# Minibinder design against a Streptomycetaceae phosphopantetheine-binding protein

The target is a phosphopantetheine-binding protein from Streptomycetaceae, and the sequence used may represent one domain of it.

Target sequence: MDATPSSTPDPTAPGADGGPAGSREETLCALFAEVLGVPHVGPHDDFFALGGHSLSAIRLLVRIRGVLGAEPPIKDVFEHPTPAALARRLGAEAGEGDRRAALTPMARPERPCGM

The starting design is a helical minibinder of 94 residues: SKEALKELVIYVIQQEQEILADHVDPGAREELEKIIEEIIKEIESGGGSYKDVLRKLARKLKKLLEKHVKNPEIAKRYLLAFANFVRAVEEEEN

In silico complex, binder last:
Amino acid sequence: MDATPSSTPDPTAPGADGGPAGSREETLCALFAEVLGVPHVGPHDDFFALGGHSLSAIRLLVRIRGVLGAEPPIKDVFEHPTPAALARRLGAEAGEGDRRAALTPMARPERPCGM
Amino acid sequence: SKEALKELVIYVIQQEQEILADHVDPGAREELEKIIEEIIKEIESGGGSYKDVLRKLARKLKKLLEKHVKNPEIAKRYLLAFANFVRAVEEEEN
Repeated sequence: MDATPSSTPDPTAPGADGGPAGSREETLCALFAEVLGVPHVGPHDDFFALGGHSLSAIRLLVRIRGVLGAEPPIKDVFEHPTPAALARRLGAEAGEGDRRAALTPMARPERPCGM
Repeated sequence: SKEALKELVIYVIQQEQEILADHVDPGAREELEKIIEEIIKEIESGGGSYKDVLRKLARKLKKLLEKHVKNPEIAKRYLLAFANFVRAVEEEEN
């Protein structure tokens, strides 16, 4: 009987592997946990099932603006209440706009064309 | 503080009205507005417990949403969020 554990420490293993949506997802998990006052939030944990309400959702929006630079309306939290779904919502809006204007190397335009 | 809680409760209720207005039939929007107005008047009068008034709002919203909501899952989520808020208000009042 071998004791080779496949239960290596539960890493935050998927750290940088997720791409942009996965990175937003991990950030939102941390922000959900911070706002709700709980130690951990998984990507499919529902903000409101964990005790969230409109006021904590407003606090979440403030944190999202400060950390991710996005300003989603409060209804997005209600319609996409998990970190995974909200990250996908934020990425879809940013990606749609970014794809048209920012997928070119001007996603962070150092020099806008008109200047 | 009790004045801060009152302002917070009114603010949350007004946000619920704005969020829900897009998820009910247009004909139900006027009914929603009247429900919210009556509840805010009860809160401003200061005569009762905020939790009892908010529970009344939750019942009225549930009836409205069961008849007029476009997406039942969204309605359930809003009611859950509201129940969480009522619990938080109850703890602040005690």

The site on the target combines hydrophobic helical residues (F48, L55, I58, I74 and F78) with a loop running through G51, G52 and H53 into S54. Target D46, K75 and E79 supply charges. The starting binder meets this surface with helix 1, through L8, Y11, E16 and I19, and with helix 4, through I74, R77, Y78, L80, A81, N84 and F85.

Every structure and effect described here comes from computational prediction, not from measurement. Each variant is built on the incumbent, the best design up to that point, and compared with it. Target residues are labelled as such below, and all others belong to the binder.

1. Y78V has a positive predicted effect. The tyrosine on helix 4 rests against target F78, and valine keeps that contact with a much smaller side chain. The position apparently does not need the tyrosine's ring or hydroxyl, though the contacts do not show why valine does better. This variant becomes the incumbent.

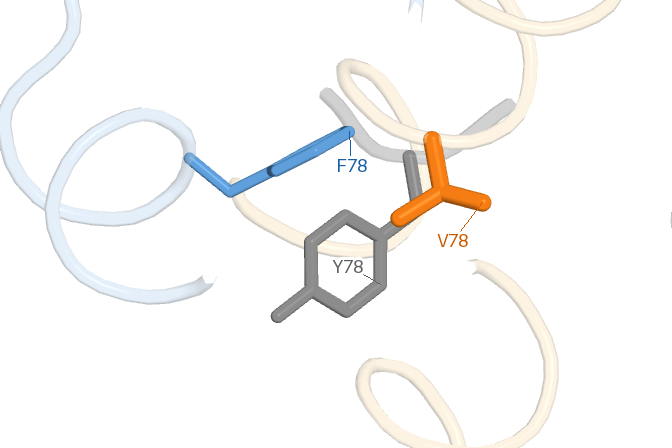
Y78V beside target F78, with the old side chain in gray, the new one in orange and the target in blue. Here and below, any dashes link polar atoms that lie close in one sampled model; a bond that most other predictions lack is treated as absent in the text.

2. E16L+R77E+L80I+F85S is a far poorer predicted binder and cannot be placed reliably on the target. In the incumbent, E16 hydrogen bonds to target S54, R77 forms a salt bridge with target D46, L80 lies against target F48, and F85 meets target H53. Putting an acid near target D46 is a plausible liability, but any of the four substitutions could contribute.

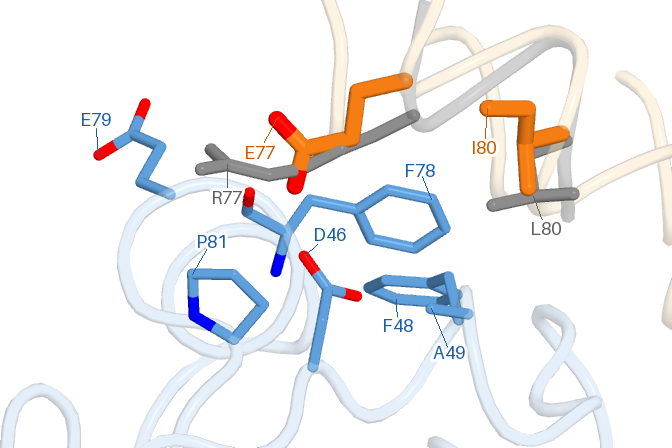
R77E and L80I, overlaid on the incumbent's pose, with target D46, F48, F78 and P81.

3. With N84Q, predicted affinity decreases sharply. N84 on helix 4 hydrogen bonds to the backbone of target F48 and G52 and sits against target G51 and H53. Glutamine keeps these contacts and adds a bond to the backbone of target G51, so the contacts do not explain the loss. The longer side chain may fit this loop only with strain.

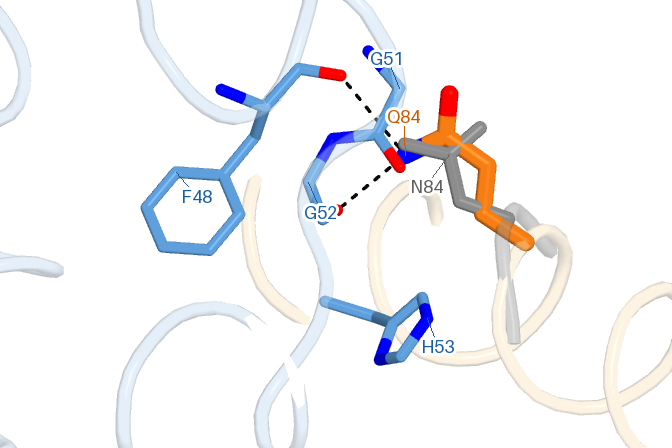
N84Q with target F48, G51, G52 and H53.

4. The predicted effect of A81K is strongly negative. The alanine on helix 4 nestles against target F48, H53 and F78, whereas the lysine variant has no dependable binding arrangement. A space among aromatic rings that suits a methyl group probably cannot take a long, charged side chain.

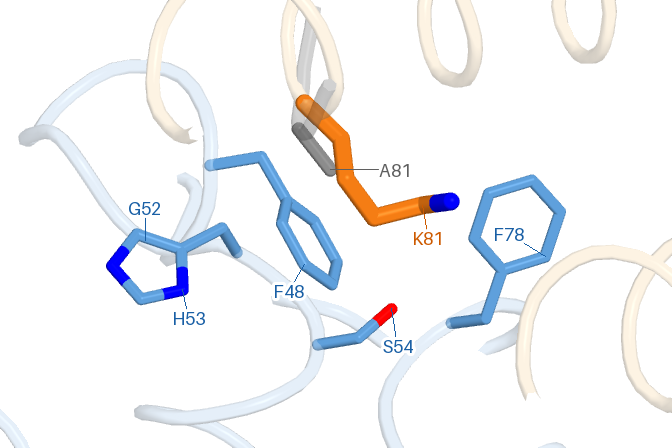
A81K with target F48, G52, H53, S54 and F78.

5. L80F makes a much poorer predicted binder. L80 on helix 4 contacts target F48, and with phenylalanine the binder's placement becomes uncertain. Both side chains are hydrophobic, which suggests a problem of shape: a rigid ring may not fit where leucine does.

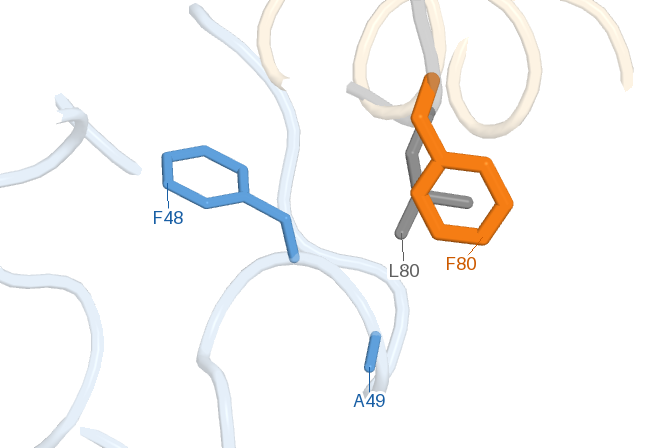
L80F with target F48 and A49.

6. Predicted affinity decreases greatly with F85M. The phenylalanine on helix 4 lies against target H53, while methionine contacts target L55 instead. A flat ring next to the histidine seems to be worth more than a flexible chain touching the leucine.

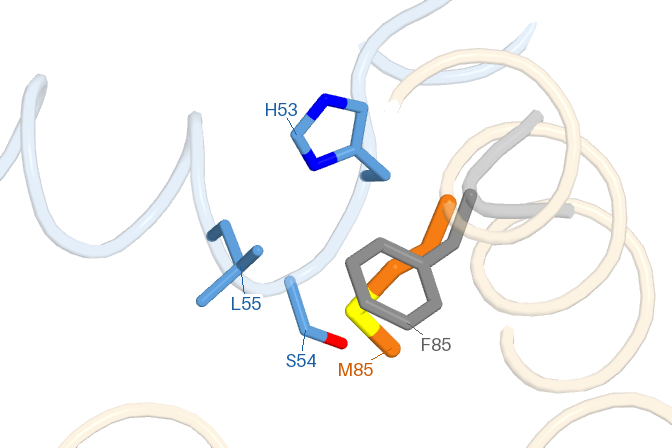
F85M with target H53, S54 and L55.

7. E16Q+D22R+R77K+F85K has a large negative predicted effect, and no well-defined complex emerges. The set neutralizes the partner of target S54, puts a positive charge near target K75, shortens the partner of target D46 and removes the ring at target H53. Lysine at 77 preserves the charge, but its adequacy cannot be judged amid the other substitutions.

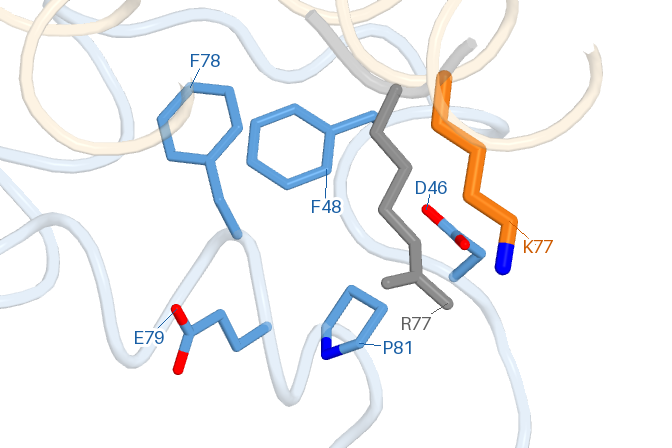
R77K, overlaid on the incumbent's pose, with target D46, F48, F78 and P81.

8. E16K+I74Q+L80Y+A81L is a far poorer predicted binder, with no trustworthy docking geometry. The original residues at 16 and 74 contact target S54 and E79, respectively, and both L80 and A81 touch target F48. Crowding around that ring would agree with L80F and A81K, although the charge reversal at 16 may matter as much.

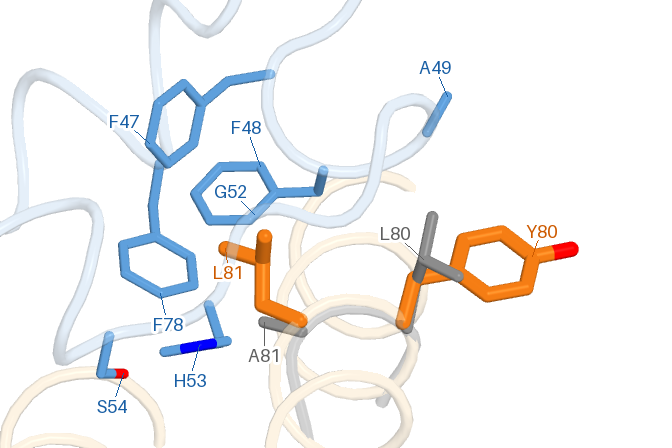
A81L and L80Y, overlaid on the incumbent's pose, with target F48, H53 and F78.

9. With I74W, predicted affinity decreases. The binder's I74, on helix 4, rests against target E79, whereas tryptophan gives up that contact and only grazes target F78. The extra hydrophobic bulk appears to find no matching surface, and the Y78V design remains the incumbent.

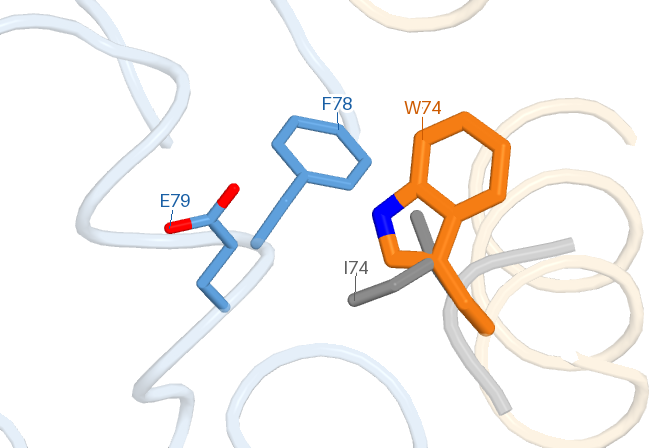
I74W with target F78 and E79.

10. I13L+H23Y+L64F+V78F is a better predicted binder. On helix 1, H23 hardly reaches target E79, but the longer tyrosine hydrogen bonds to it. Positions 13 and 64, on helices 1 and 3, make no consistent target contact before or after, and the new phenylalanine at 78 touches target F78 more lightly than valine does. The hydrogen bond is the most visible explanation, though it is not isolated and changes within the binder could also help. All four substitutions carry forward.

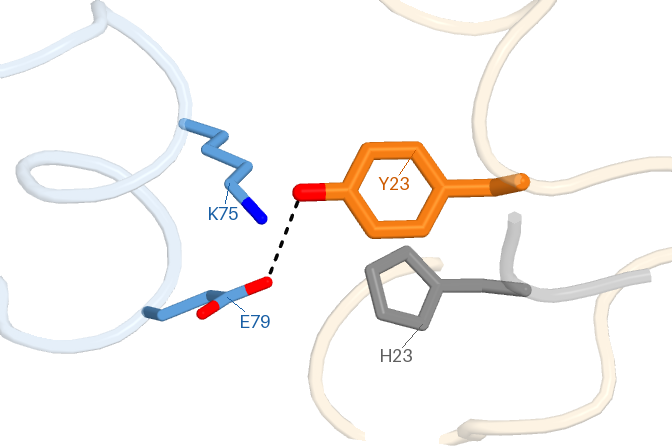
H23Y with target K75 and E79.

11. The predicted effect of L8I+E16D+Y23Q+L80A is negative. Isoleucine at 8 still meets target L55, and aspartate at 16 still hydrogen bonds to target S54. However, glutamine at 23 loses the bond to target E79, and alanine at 80 no longer holds contact with target F48. These losses are the likeliest causes, and the set is not kept.

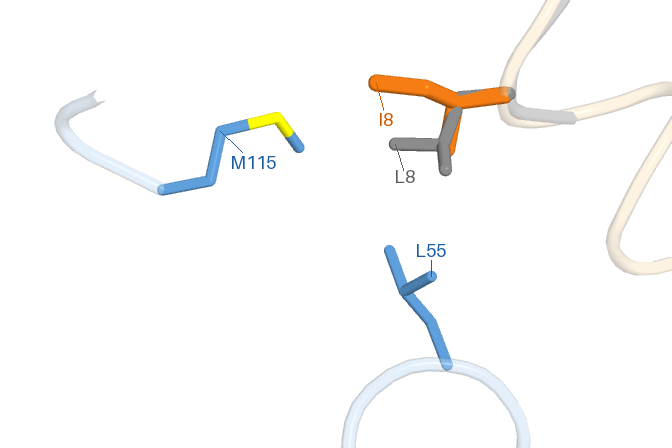
L8I with target L55 and M115, the incumbent overlaid on the variant's pose.

12. For Q15S+E16S+L80N+A81L, predicted affinity decreases steeply, and the binding mode is unresolved. Q15 only brushes target I58, but the other three positions engage target S54, F48 and F78. Losing the acid at 16, making 80 polar and enlarging 81 are all plausible costs that this variant cannot separate.

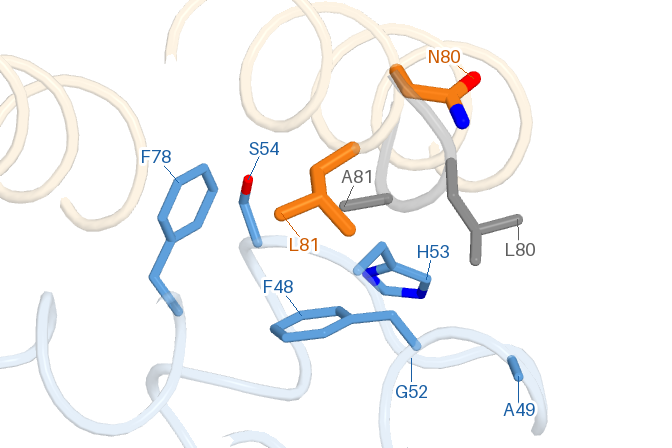
A81L and L80N with target F48, H53 and F78.

13. E16L alone has a strongly negative predicted effect. Leucine cannot make the glutamate's hydrogen bond to target S54, and the binder no longer settles convincingly on the site. That serine lies at the start of a target helix, where a hydroxyl and exposed backbone amides would be expected to favor a carboxylate over a hydrocarbon.

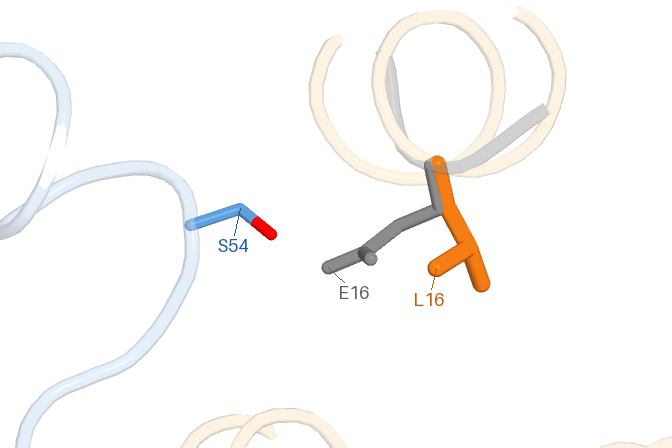
E16L, overlaid on the incumbent's pose, with target S54.

14. R77S gives a much poorer predicted binder with no reliable placement. In this incumbent, R77 on helix 4 hydrogen bonds to the backbone of target F78 and lies along target F78 and P81. Serine is probably too short to supply either the bond or the packing.

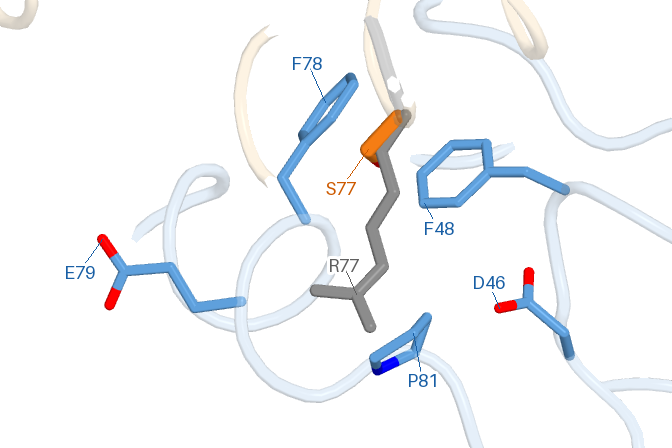
R77S, overlaid on the incumbent's pose, with target D46, F48, F78 and P81.

15. With E16D alone, predicted affinity increases. Aspartate retains the hydrogen bond to target S54, and farther along helix 1, D22 gains a salt bridge with target K75. The shorter acid may let the helix sit in a way that serves both contacts. The result also suggests that the loss in variant 11 comes from its other substitutions. E16D joins the incumbent.

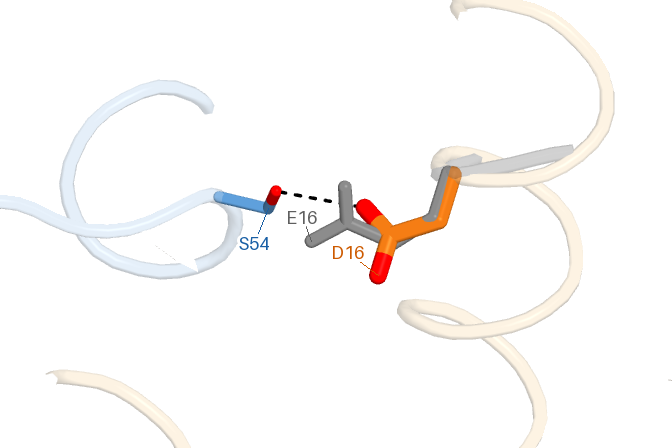
E16D with target S54, the preceding design overlaid on the variant's pose.

16. L8F+I19M+L80F+F85Y has a large negative predicted effect and leaves the complex poorly defined. In the incumbent, L8 contacts target L55, I19 contacts target I74 and F78, and L80 and F85 meet target F48 and H53, respectively. L80F is very damaging alone in variant 5 and could suffice here, so little can be concluded about the other three.

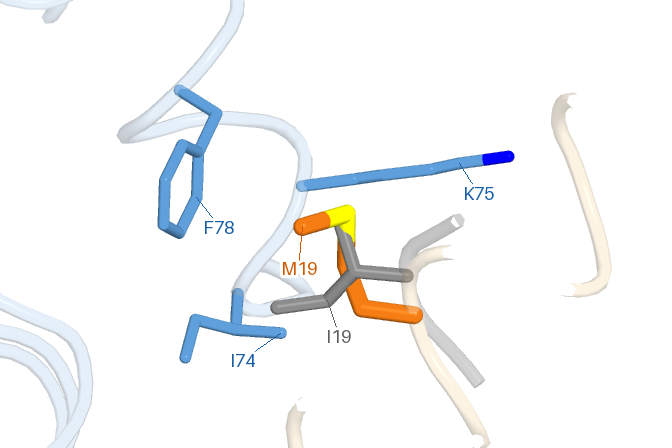
I19M with target I74, K75 and F78.

17. Y23R is a far poorer predicted binder. Arginine stays against target E79 and replaces the tyrosine's hydrogen bond with a salt bridge, but the binder's F78 loses the packing it has against target F78 in the incumbent. The charge pair may come at the price of a disturbed hydrophobic contact nearby.

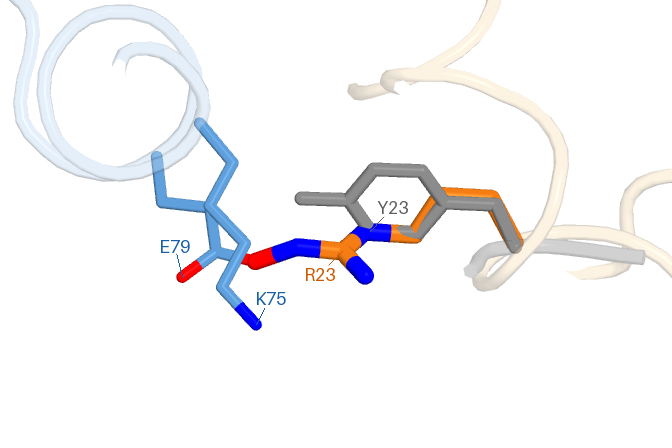
Y23R with target K75 and E79.

18. Predicted affinity decreases sharply with R77M, and the binder's position becomes uncertain. Here R77 pairs with target D46, bonds to the backbone of target F78 and lies against target F48, F78 and P81. Methionine can imitate the arginine's nonpolar stem but not its charged, hydrogen-bonding tip, which suggests that packing alone is insufficient.

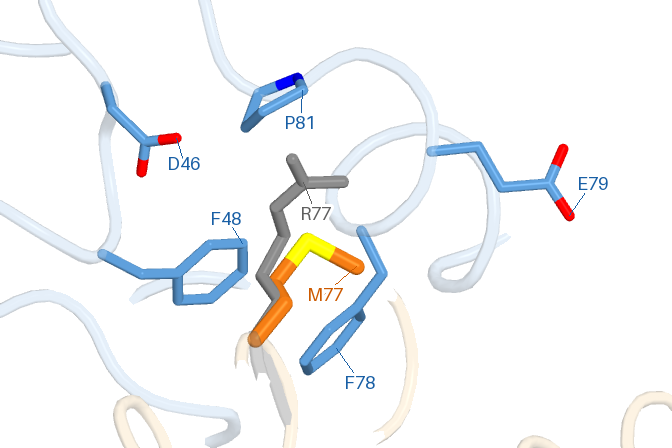
R77M, overlaid on the incumbent's pose, with target D46, F48, F78 and P81.

19. The predicted effect of D16Y is strongly negative. Tyrosine still touches target S54 but makes no hydrogen bond to it, and N84 loses its packing against target G52. As with E16L, removing the acid appears costly, and the bulky ring may also shift the binder on the loop.

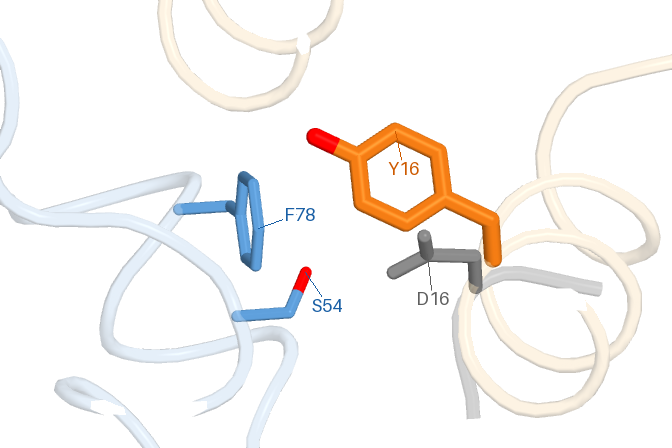
D16Y with target S54 and F78.

The best design overall is variant 15, which differs from the start by I13L+E16D+H23Y+L64F+Y78F. It is a far better predicted binder than the starting design, and its interface is modelled with confidence.

Final sequence: SKEALKELVIYVLQQDQEILADYVDPGAREELEKIIEEIIKEIESGGGSYKDVLRKLARKLKKFLEKHVKNPEIAKRFLLAFANFVRAVEEEEN

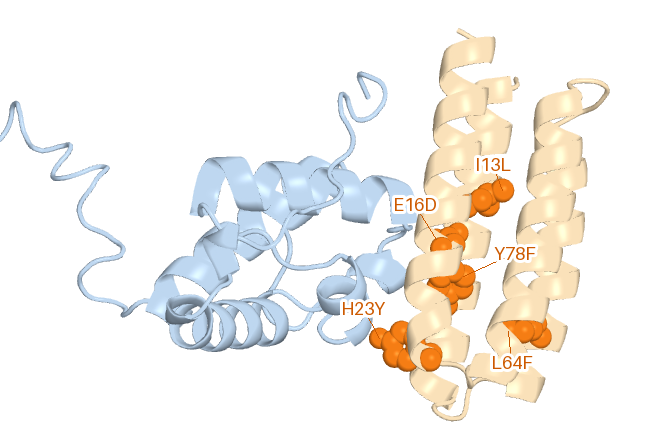
The whole final complex, with the target in pale blue, the binder in pale orange and the side chains that differ from the start as orange spheres.

On helix 4, the predictions favor a close fit to target F48, F78 and the loop before target S54. They call for arginine at 77 to combine charge, backbone hydrogen bonding and packing, leucine at 80 against target F48, a small alanine at 81, asparagine at 84 for the target backbone, and phenylalanine at 85 against target H53. Isoleucine is preferred to tryptophan at 74, while position 78 appears more tolerant, with valine and phenylalanine both occurring in improved designs.

On helix 1, the predictions favor an acid at 16 for target S54, preferably aspartate, and tyrosine at 23 for target E79. D22 pairs with target K75, and L8, Y11 and I19 cover hydrophobic target residues, although none of these four is tested alone. The changes predicted to be worth avoiding are a ring at 80, a long charged chain at 81, a longer amide at 84, arginine at 23, and loss of the acid at 16, the arginine at 77 or the ring at 85.